# Side-chain replacements in a minibinder against an aphid MADF domain

An arginine on a target helix lies at the centre of this binding site, with a tryptophan, a tyrosine and several basic residues to one side and a hydrophobic patch to the other. The target is a MADF domain-containing protein from Aphididae, and the sequence may cover just one domain.

Target sequence: MKFIHLYEIHEVLWNTIVPEYKNKHARQIALEKICNEMAIENFGVNEAKAKINNMRSAYCQEVKKLIASKHSETGTDSIYKPTVPWFNLMDSFPKSHVI

Starting binder, 84 residues: QELLEKVYKLLKKVAKLVEDDEDDRWELNNAEAQFAIYMGGKDPKEAKKRLIKVLKDMIEDLGKKDKEVKEILEIIIEILENLN

Co-folded model of the target and the binder:
């Protein structure tokens, strides 16, 4: 959960419409900040990139399962329930903090 | 619905074609996530904007040797612009 929250607040890593998105230096700085906040031995920028790629891919697979279950002839009681704990957070980027 | 499956399949085709380029993999991985948010998420209009933007940026960054990828990305954008 800590990593996905850090990813969310560093919008340059996912929000393609912000001006800094195409700035690879800004991307590197954001990844470095996440690594510093995680403070895990041997967890550098490459590991952070890999984790982001894996979380994005896992989210996509969960959405695919959800959509496939909604179009099943078995009815709504068999709708797939995502199993990744951070699914709902990624599903609501960036509107989860409107308070 | 049939158009959404086509977009999904086209994104996977691009992913295979660019798998050797780290920057293109990063951008396409983000594009696939934005499409997933569009399909099932709570803010589909913003996800669609983010998706179209990254696809257009990828087209601008492509070289001459990437004509097939460029054509596929253009098809994806056209489909998306005709969706709600």
């Amino acid at each position: 959960m800590k990593f996905i929250h850090l990813y969310e607040i560093h919008e340059v890593l996912w929000n393609t419409i912000v001006p800094e998105y195409k700035n690879k230096h800004a991307r590197q700085i954001a990844l470095e900040k996440i690594c510093n906040e995680m403070a895990i031995e041997n967890f550098g920028v490459n590991e952070a990139k890999a984790k982001i790629n894996n979380m994005r891919s896992a989210y996509c697979q969960e959405v695919k399962k959800l959509i496939a279950s909604k179009h099943s002839e078995t009815g709504t009681d068999s709708i797939y329930k995502p199993t990744v704990p951070w699914f709902n957070l990624m599903d609501s980027f960036p509107k989860s903090h409107v308070i | 619905q049939e158009l959404l499956e086509k977009v999904y399949k086209l994104l996977k085709k691009v992913a295979k074609l660019v798998e050797d380029d780290e920057d293109d993999r990063w951008e396409l991985n983000n594009a696939e996530a934005q499409f997933a948010i569009y399909m099932g998420g709570k803010d589909p209009k913003e996800a669609k904007k983010r998706l179209i933007k990254v696809l257009k940026d990828m087209i601008e960054d492509l070289g001459k040797k990437d004509k097939e990828v460029k054509e596929i990305l253009e098809i994806i954008i056209e489909i998306l612009e005709n969706l709600n």

The binder's second helix crosses that arginine, target R56, while its third helix meets the target loop from N15 to I17. Each step makes one or two replacements in the best design so far. All structures are computed, and every effect reported rests on a prediction of the interface rather than on a measurement.

## Step 1: R50F

Once R50F is introduced, the predicted interaction with the target weakens sharply. Binder R50, on the third helix, lies against target W14 and N15 and hydrogen-bonds through its backbone to T16. Phenylalanine exchanges all this for contact with target I17, and binder E27 loses its hold on target Y21 and R27. A rigid ring may sit poorly against this loop. The starting design stays.

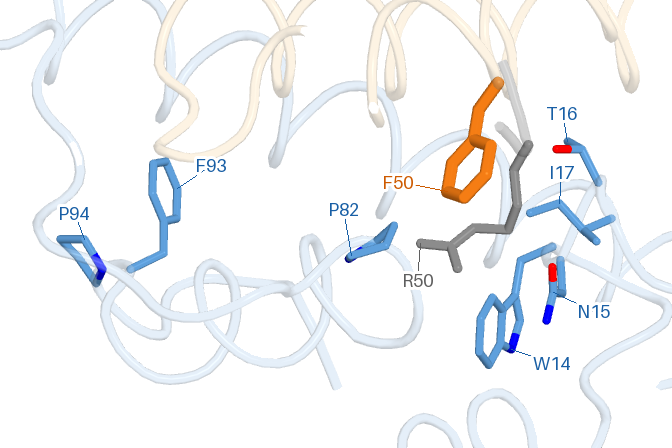
R50F near target W14, N15, T16 and I17, with the old side chain gray, the new one orange and target residues blue. Dashes in these pictures mark polar contacts in a single prediction; the text goes by what most predictions agree on, which may be fewer bonds.

## Step 2: K49Y

Modelling K49Y suggests much poorer binding. Binder K49, on the third helix, only grazes target I17, whereas tyrosine rests against it. Elsewhere, hydrogen bonds disappear from binder Y8 to target K64 and from binder E27 to target Y21. The ring may gain its contact at the expense of the wider fit, and it is not kept.

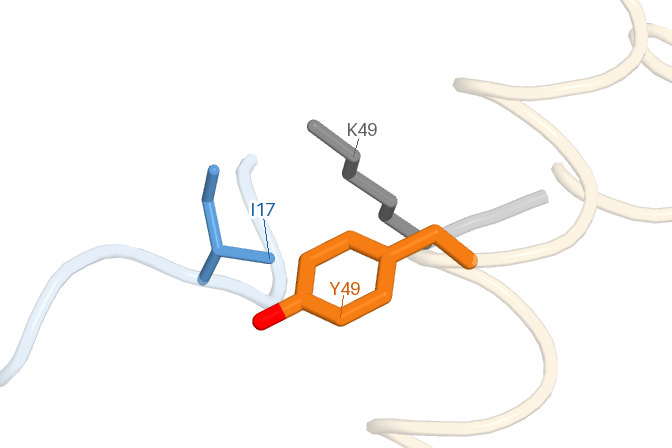
K49Y beside target I17.

## Step 3: E27D+G40L

The binder is altered by E27D+G40L, and its predicted grip tightens. Both positions are on the second helix. The shorter D27 keeps the hydrogen bond to target Y21 but gives up packing there and the salt bridge to target R27, which now pairs with binder D23. Where glycine hardly reached the target, L40 meets V63 and L66. Covering these hydrophobic side chains plausibly helps, although neither replacement is tested alone. Both are carried forward.

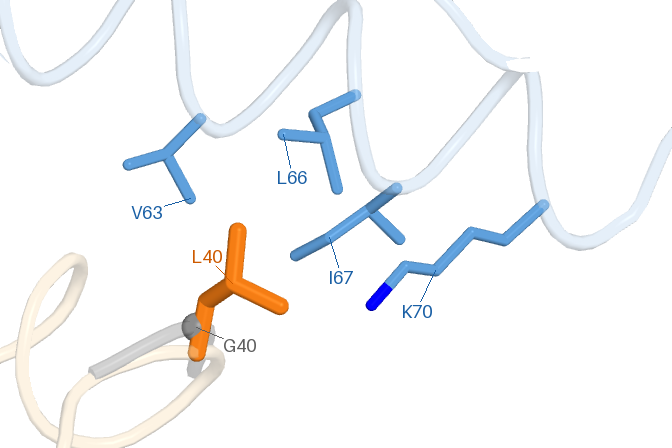
G40L with target V63, L66, I67 and K70.

## Step 4: D27V

Next comes D27V, which is predicted to bind far more loosely than the best design so far. Valine cannot make aspartate's hydrogen bond to target Y21 and scarcely reaches that residue. Binder N29 also loses its hydrogen bonds to target N53 and S57. Position 27 appears to need a polar partner for the tyrosine, a role either acid can fill. D27 stays.

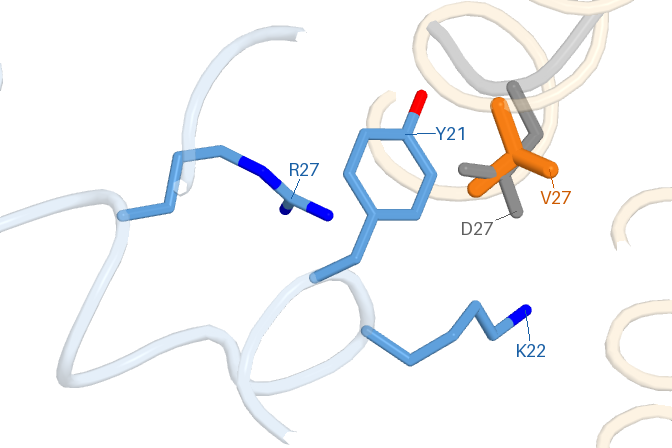
D27V with target Y21, K22 and R27.

## Step 5: E32Q

The E32Q variant, built from the best design so far, is predicted to be the stronger binder. Both side chains at this second-helix position merely brush target C60, so the contacts do not explain the gain. One possibility is that a neutral amide is easier than a charge to accommodate at the edge of the interface. Q32 is carried forward.

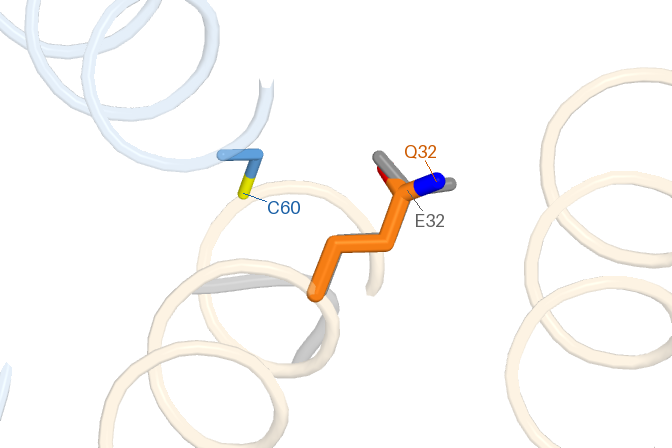
E32Q beside target C60.

## Step 6: N29Q+K53L

As far as predicted binding goes, N29Q+K53L is highly detrimental. Binder N29, on the second helix, hydrogen-bonds to target N53, R56 and S57, while binder K53, on the third, leans on target T16. The variant cannot be placed reliably on the target, so its contacts are unknown. Glutamine may be too long for that polar network, but the leucine could also be responsible. Neither is kept.

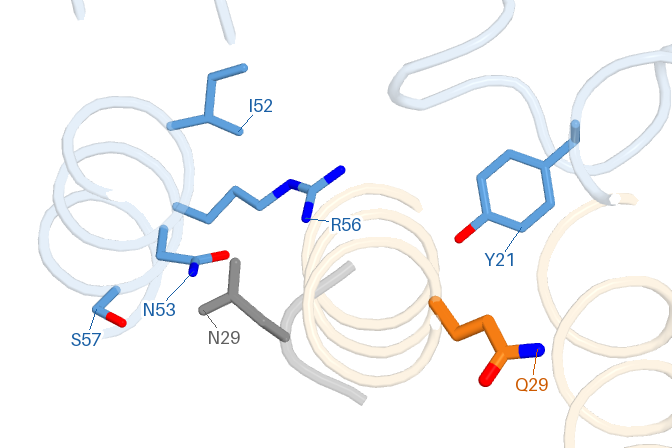
N29Q, laid onto the earlier design's pose, with target N53, R56 and S57.

## Step 7: R50T

With R50T in place, the modelled interaction becomes much weaker. Arginine spans target W14, N15 and I17, whereas threonine only skims T16 and no longer makes the backbone hydrogen bond to it. Binder N30 also parts from target W14. A short, β-branched side chain may fail to hold this part of the binder against the loop. R50 stays.

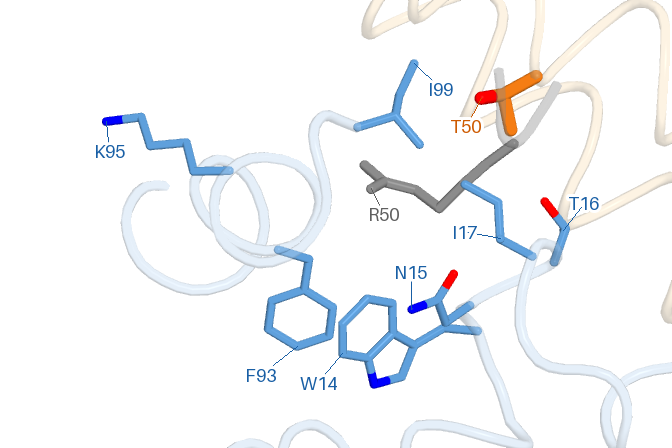
R50T with target W14, N15, T16 and I17.

## Step 8: L51I

The calculation for L51I suggests essentially unchanged binding. Either isomer at this third-helix position has only marginal contact with target T16, which probably explains the tolerance. Binder K53 slips away from target T16 at no evident cost. The replacement is not adopted.

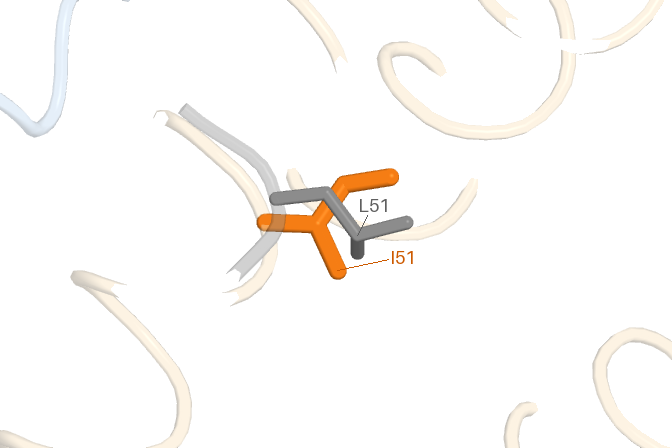
L51I, with no target residue close enough to be drawn.

## Step 9: N30R+R50E

The binder receives N30R+R50E, and its computed grip loosens greatly. Binder N30, on the second helix, hydrogen-bonds to target Y21 and the backbone of W14. Arginine bonds to the Y21 backbone instead and brings a positive charge close to target R56. Binder E50 hydrogen-bonds to target T16 but lacks the old packing along the loop. Charge repulsion and lost packing are both plausible causes, and this pair cannot separate them. Both replacements are dropped.

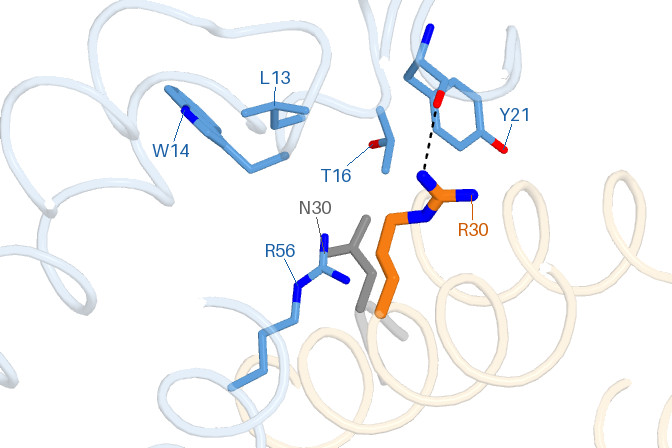
N30R with target W14, Y21 and R56.

## Step 10: K53Y

Here the replacement is K53Y, and the result is a looser predicted binder than the best design so far. Lysine contacts target T16, while tyrosine settles on I17. Nearby, binder R50 gains a hydrogen bond to target N15 but leaves W14. The ring may disturb how the third helix meets the loop. Binder K53 stays.

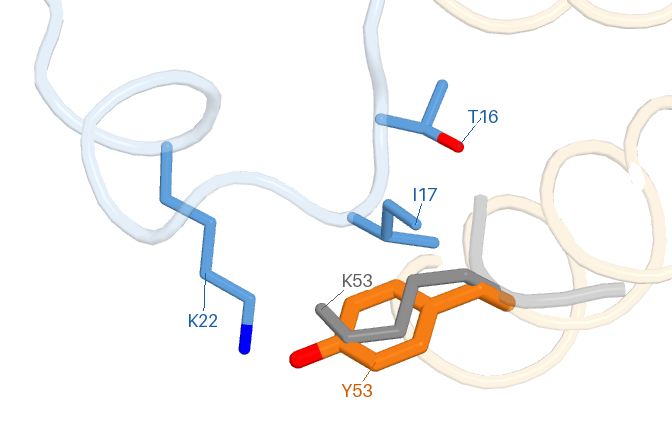
K53Y with target T16, I17 and K22.

## Step 11: K42M+L51A

Built from the best design so far, K42M+L51A is predicted to bind neither appreciably more nor less strongly. In a binder loop, methionine touches target D91 as lysine did, and A51 remains at the fringe of target T16. Neither the charge at 42 nor the bulk at 51 seems important to the interface. The pair is not carried forward.

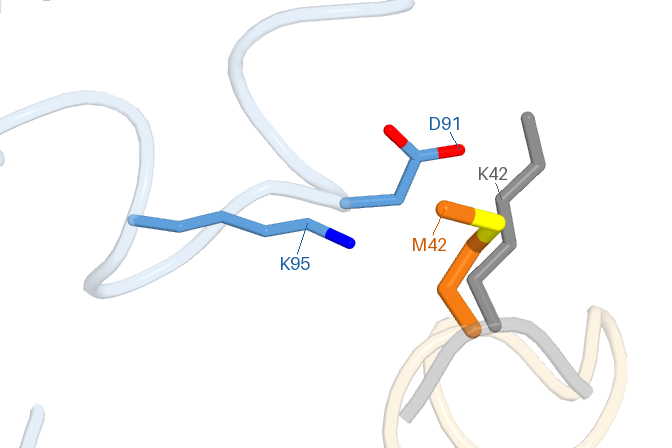
K42M with target D91 and K95.

## Step 12: N29T

For predicted binding, N29T is beneficial. Threonine keeps packing and hydrogen bonds with target N53 and R56, though the bond to S57 goes. On the first helix, binder E5 gains a salt bridge to target K64, and binder Y8 trades its hydrogen bond to K64 for contact with target C60 and Q61. A compact polar side chain may let the whole binder settle more favorably. T29 is carried forward.

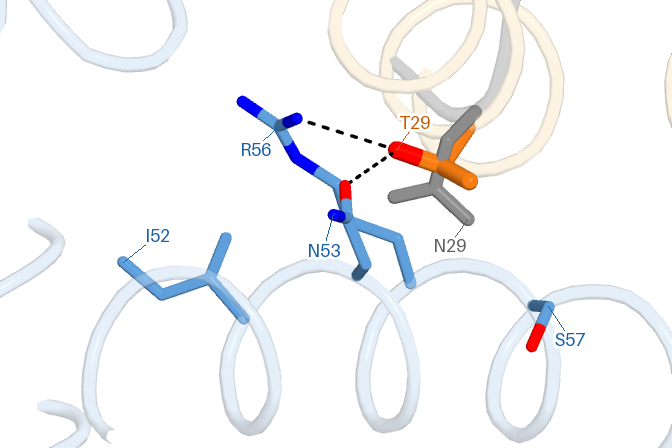
N29T with target I52, N53, R56 and S57.

## Step 13: W26F+Q32Y

Once W26F+Q32Y is introduced, the predicted interaction weakens. Binder W26, on the second helix, nestles among target L13, R27, K49, I52 and R56, and phenylalanine reaches the same residues. Binder Q32 by now touches target S57 and C60, while tyrosine keeps only C60. The smaller ring at 26 may fill its pocket less well, or the larger residue at 32 may fit poorly. Neither is retained.

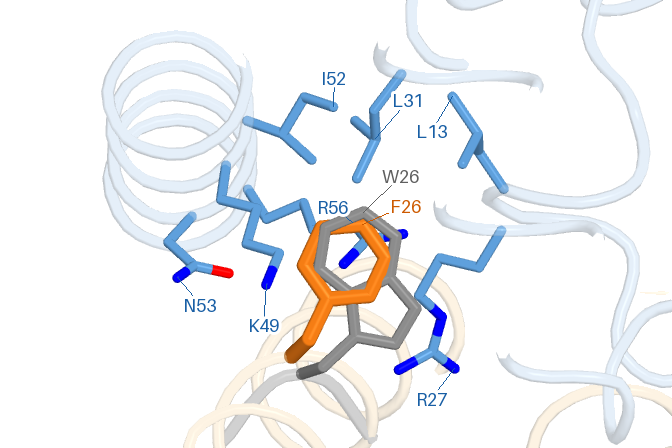
W26F with target L13, R27, K49, I52 and R56.

## Step 14: D23R+T29H

Modelling D23R+T29H points to far poorer binding. Binder D23, on the second helix, forms salt bridges with target K24 and R27, and binder T29 bonds to target N53 and R56. No dependable arrangement of the complex emerges for the variant. In the old arrangement, arginine would face two positive charges and histidine might crowd the target, so either could account for the loss. Both are discarded.

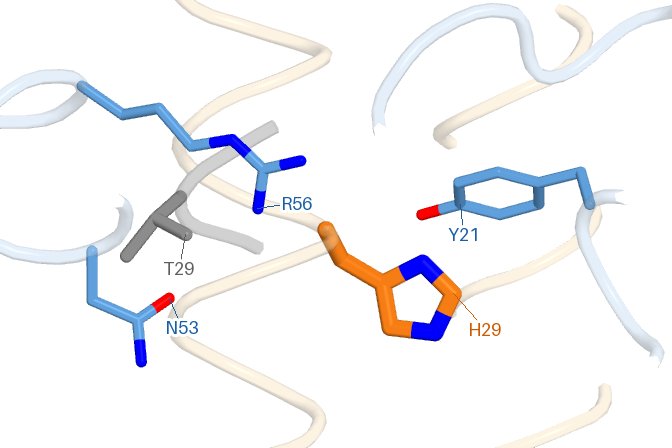
T29H, laid onto the earlier design's pose, with target Y21, N53 and R56.

## Step 15: A36V

The binder is changed by A36V, which loosens its modelled grip. Alanine and valine at this second-helix position both contact target Y59, C60 and V63. However, binder Y8 loses target C60 and Q61, and binder R25 loses its packing against target N53. The two extra methyl groups may wedge the helices apart. A36 stays.

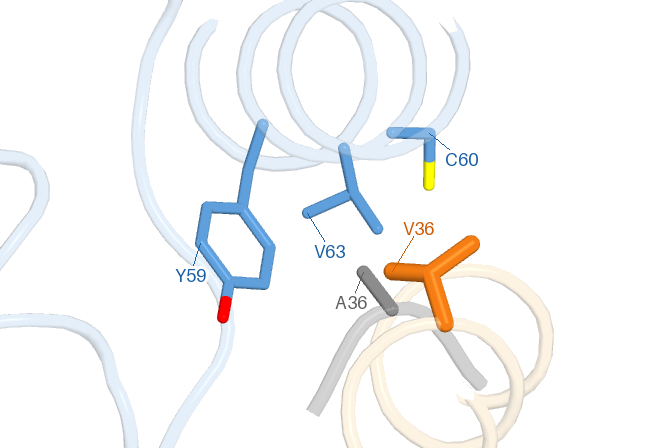
A36V with target Y59, C60 and V63.

## Step 16: W26Q+D57Y

The pair under test is W26Q+D57Y, and it is expected to bind much more loosely than the best design so far. Glutamine hydrogen-bonds to target N53 and the backbone of target K49, but loses tryptophan's packing with L13, R27, I52 and R56. On the third helix, binder Y57 keeps aspartate's contact with target K22 and adds a hydrogen bond to R27. The binder also shifts on the target. New polar bonds seem a poor substitute for a filled pocket, although the tyrosine may share the blame. Neither replacement is kept.

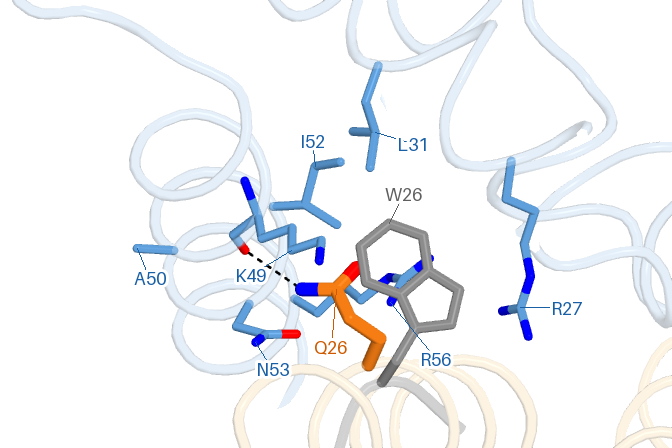
W26Q with target R27, K49, I52, N53 and R56.

## Step 17: K49I+R50L

The K49I+R50L variant is predicted to bind about as strongly as the best design so far. Isoleucine draws back from target I17, which binder K49 contacts at this stage. Leucine loses arginine's packing with target W14 and N15 but retains I17 and the backbone hydrogen bond to T16. In this pairing, then, arginine is dispensable. The backbone bond, absent with phenylalanine, threonine and glutamate, may matter more than the charge. The pair is not adopted.

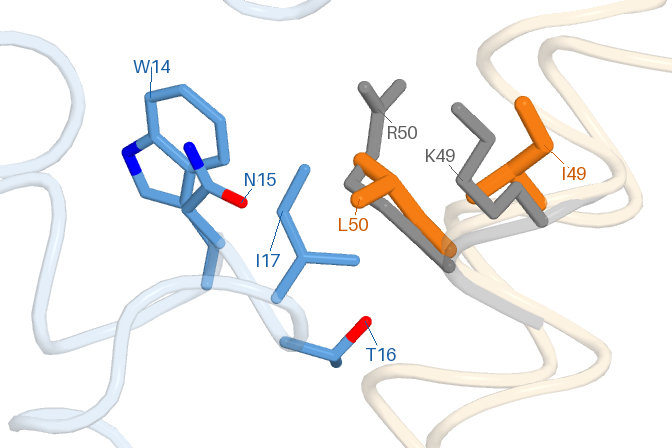
K49I+R50L with target W14, N15, T16 and I17.

## Step 18: D23Q+T29V

In terms of computed binding, D23Q+T29V is strongly detrimental. Glutamine hydrogen-bonds to target K24 but cannot form aspartate's salt bridges to K24 and R27. Valine, similar in shape to threonine, still contacts target N53 and R56 but has no hydroxyl to bond with them. Shape alone appears insufficient at one or both positions. D23 and T29 stay.

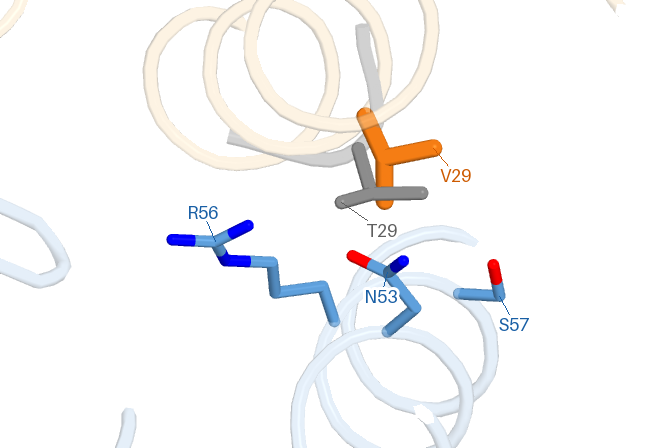
T29V with target N53, R56 and S57.

## Step 19: I37E

After I37E is introduced, the predicted interaction remains much the same. Glutamate at this second-helix position lies against target Y59 as isoleucine did and adds a hydrogen bond to it. The cost of partly shielding a charge from water may offset the new bond. I37 stays.

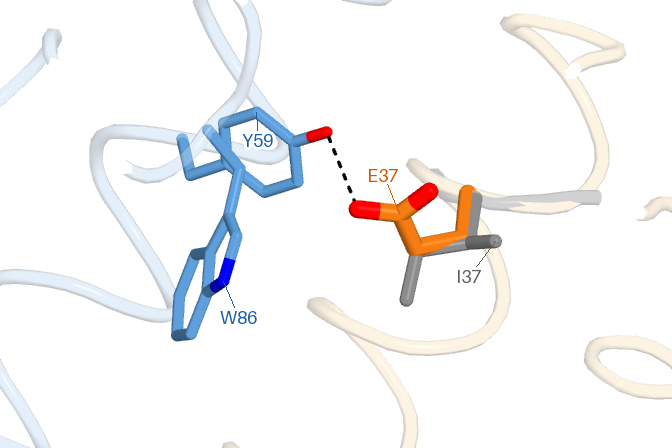
I37E with target Y59 and W86.

## The design with E27D+N29T+E32Q+G40L

The best design overall carries four replacements, all on the second helix. Its predicted binding is far better than that of the starting design, and its interface is modelled with confidence.

Final sequence: QELLEKVYKLLKKVAKLVEDDEDDRWDLTNAQAQFAIYMLGKDPKEAKKRLIKVLKDMIEDLGKKDKEVKEILEIIIEILENLN

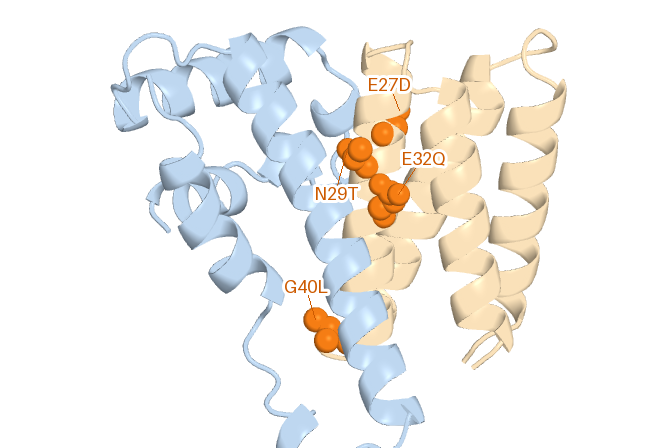
The whole final complex, with the target pale blue, the binder pale orange and the side chains of E27D+N29T+E32Q+G40L as orange spheres.

## What this target wants from a binder

The predictions favor a central helix that matches the target's changing chemistry along its length. At one end, binder D23 offers an acid to target K24 and R27, and binder W26 puts a large aromatic ring into the pocket lined by target L13 and I52. In the middle, compact hydrogen-bonding side chains fare best: binder D27 for target Y21, T29 for target N53 and R56, and N30 for target W14 and Y21. Further along, the models prefer glutamine to glutamate at 32 and alanine to valine at 36, with leucine at 40 covering target V63. The evidence for positions 23, 26, 30 and 40 comes only from paired replacements.

On the third helix, the predictions favor a residue at 50 that preserves the backbone hydrogen bond to target T16, either arginine or, alongside K49I, leucine. Binder positions 37, 42 and 51 tolerate the replacements tried.

The predictions argue against aromatic rings at binder 49, 50 and 53, threonine at 50, and valine at 27 or 36. With less certainty, they also disfavor positive charges facing target K24, R27 or R56, a smaller residue at 26, and a bulkier or nonpolar one at 29.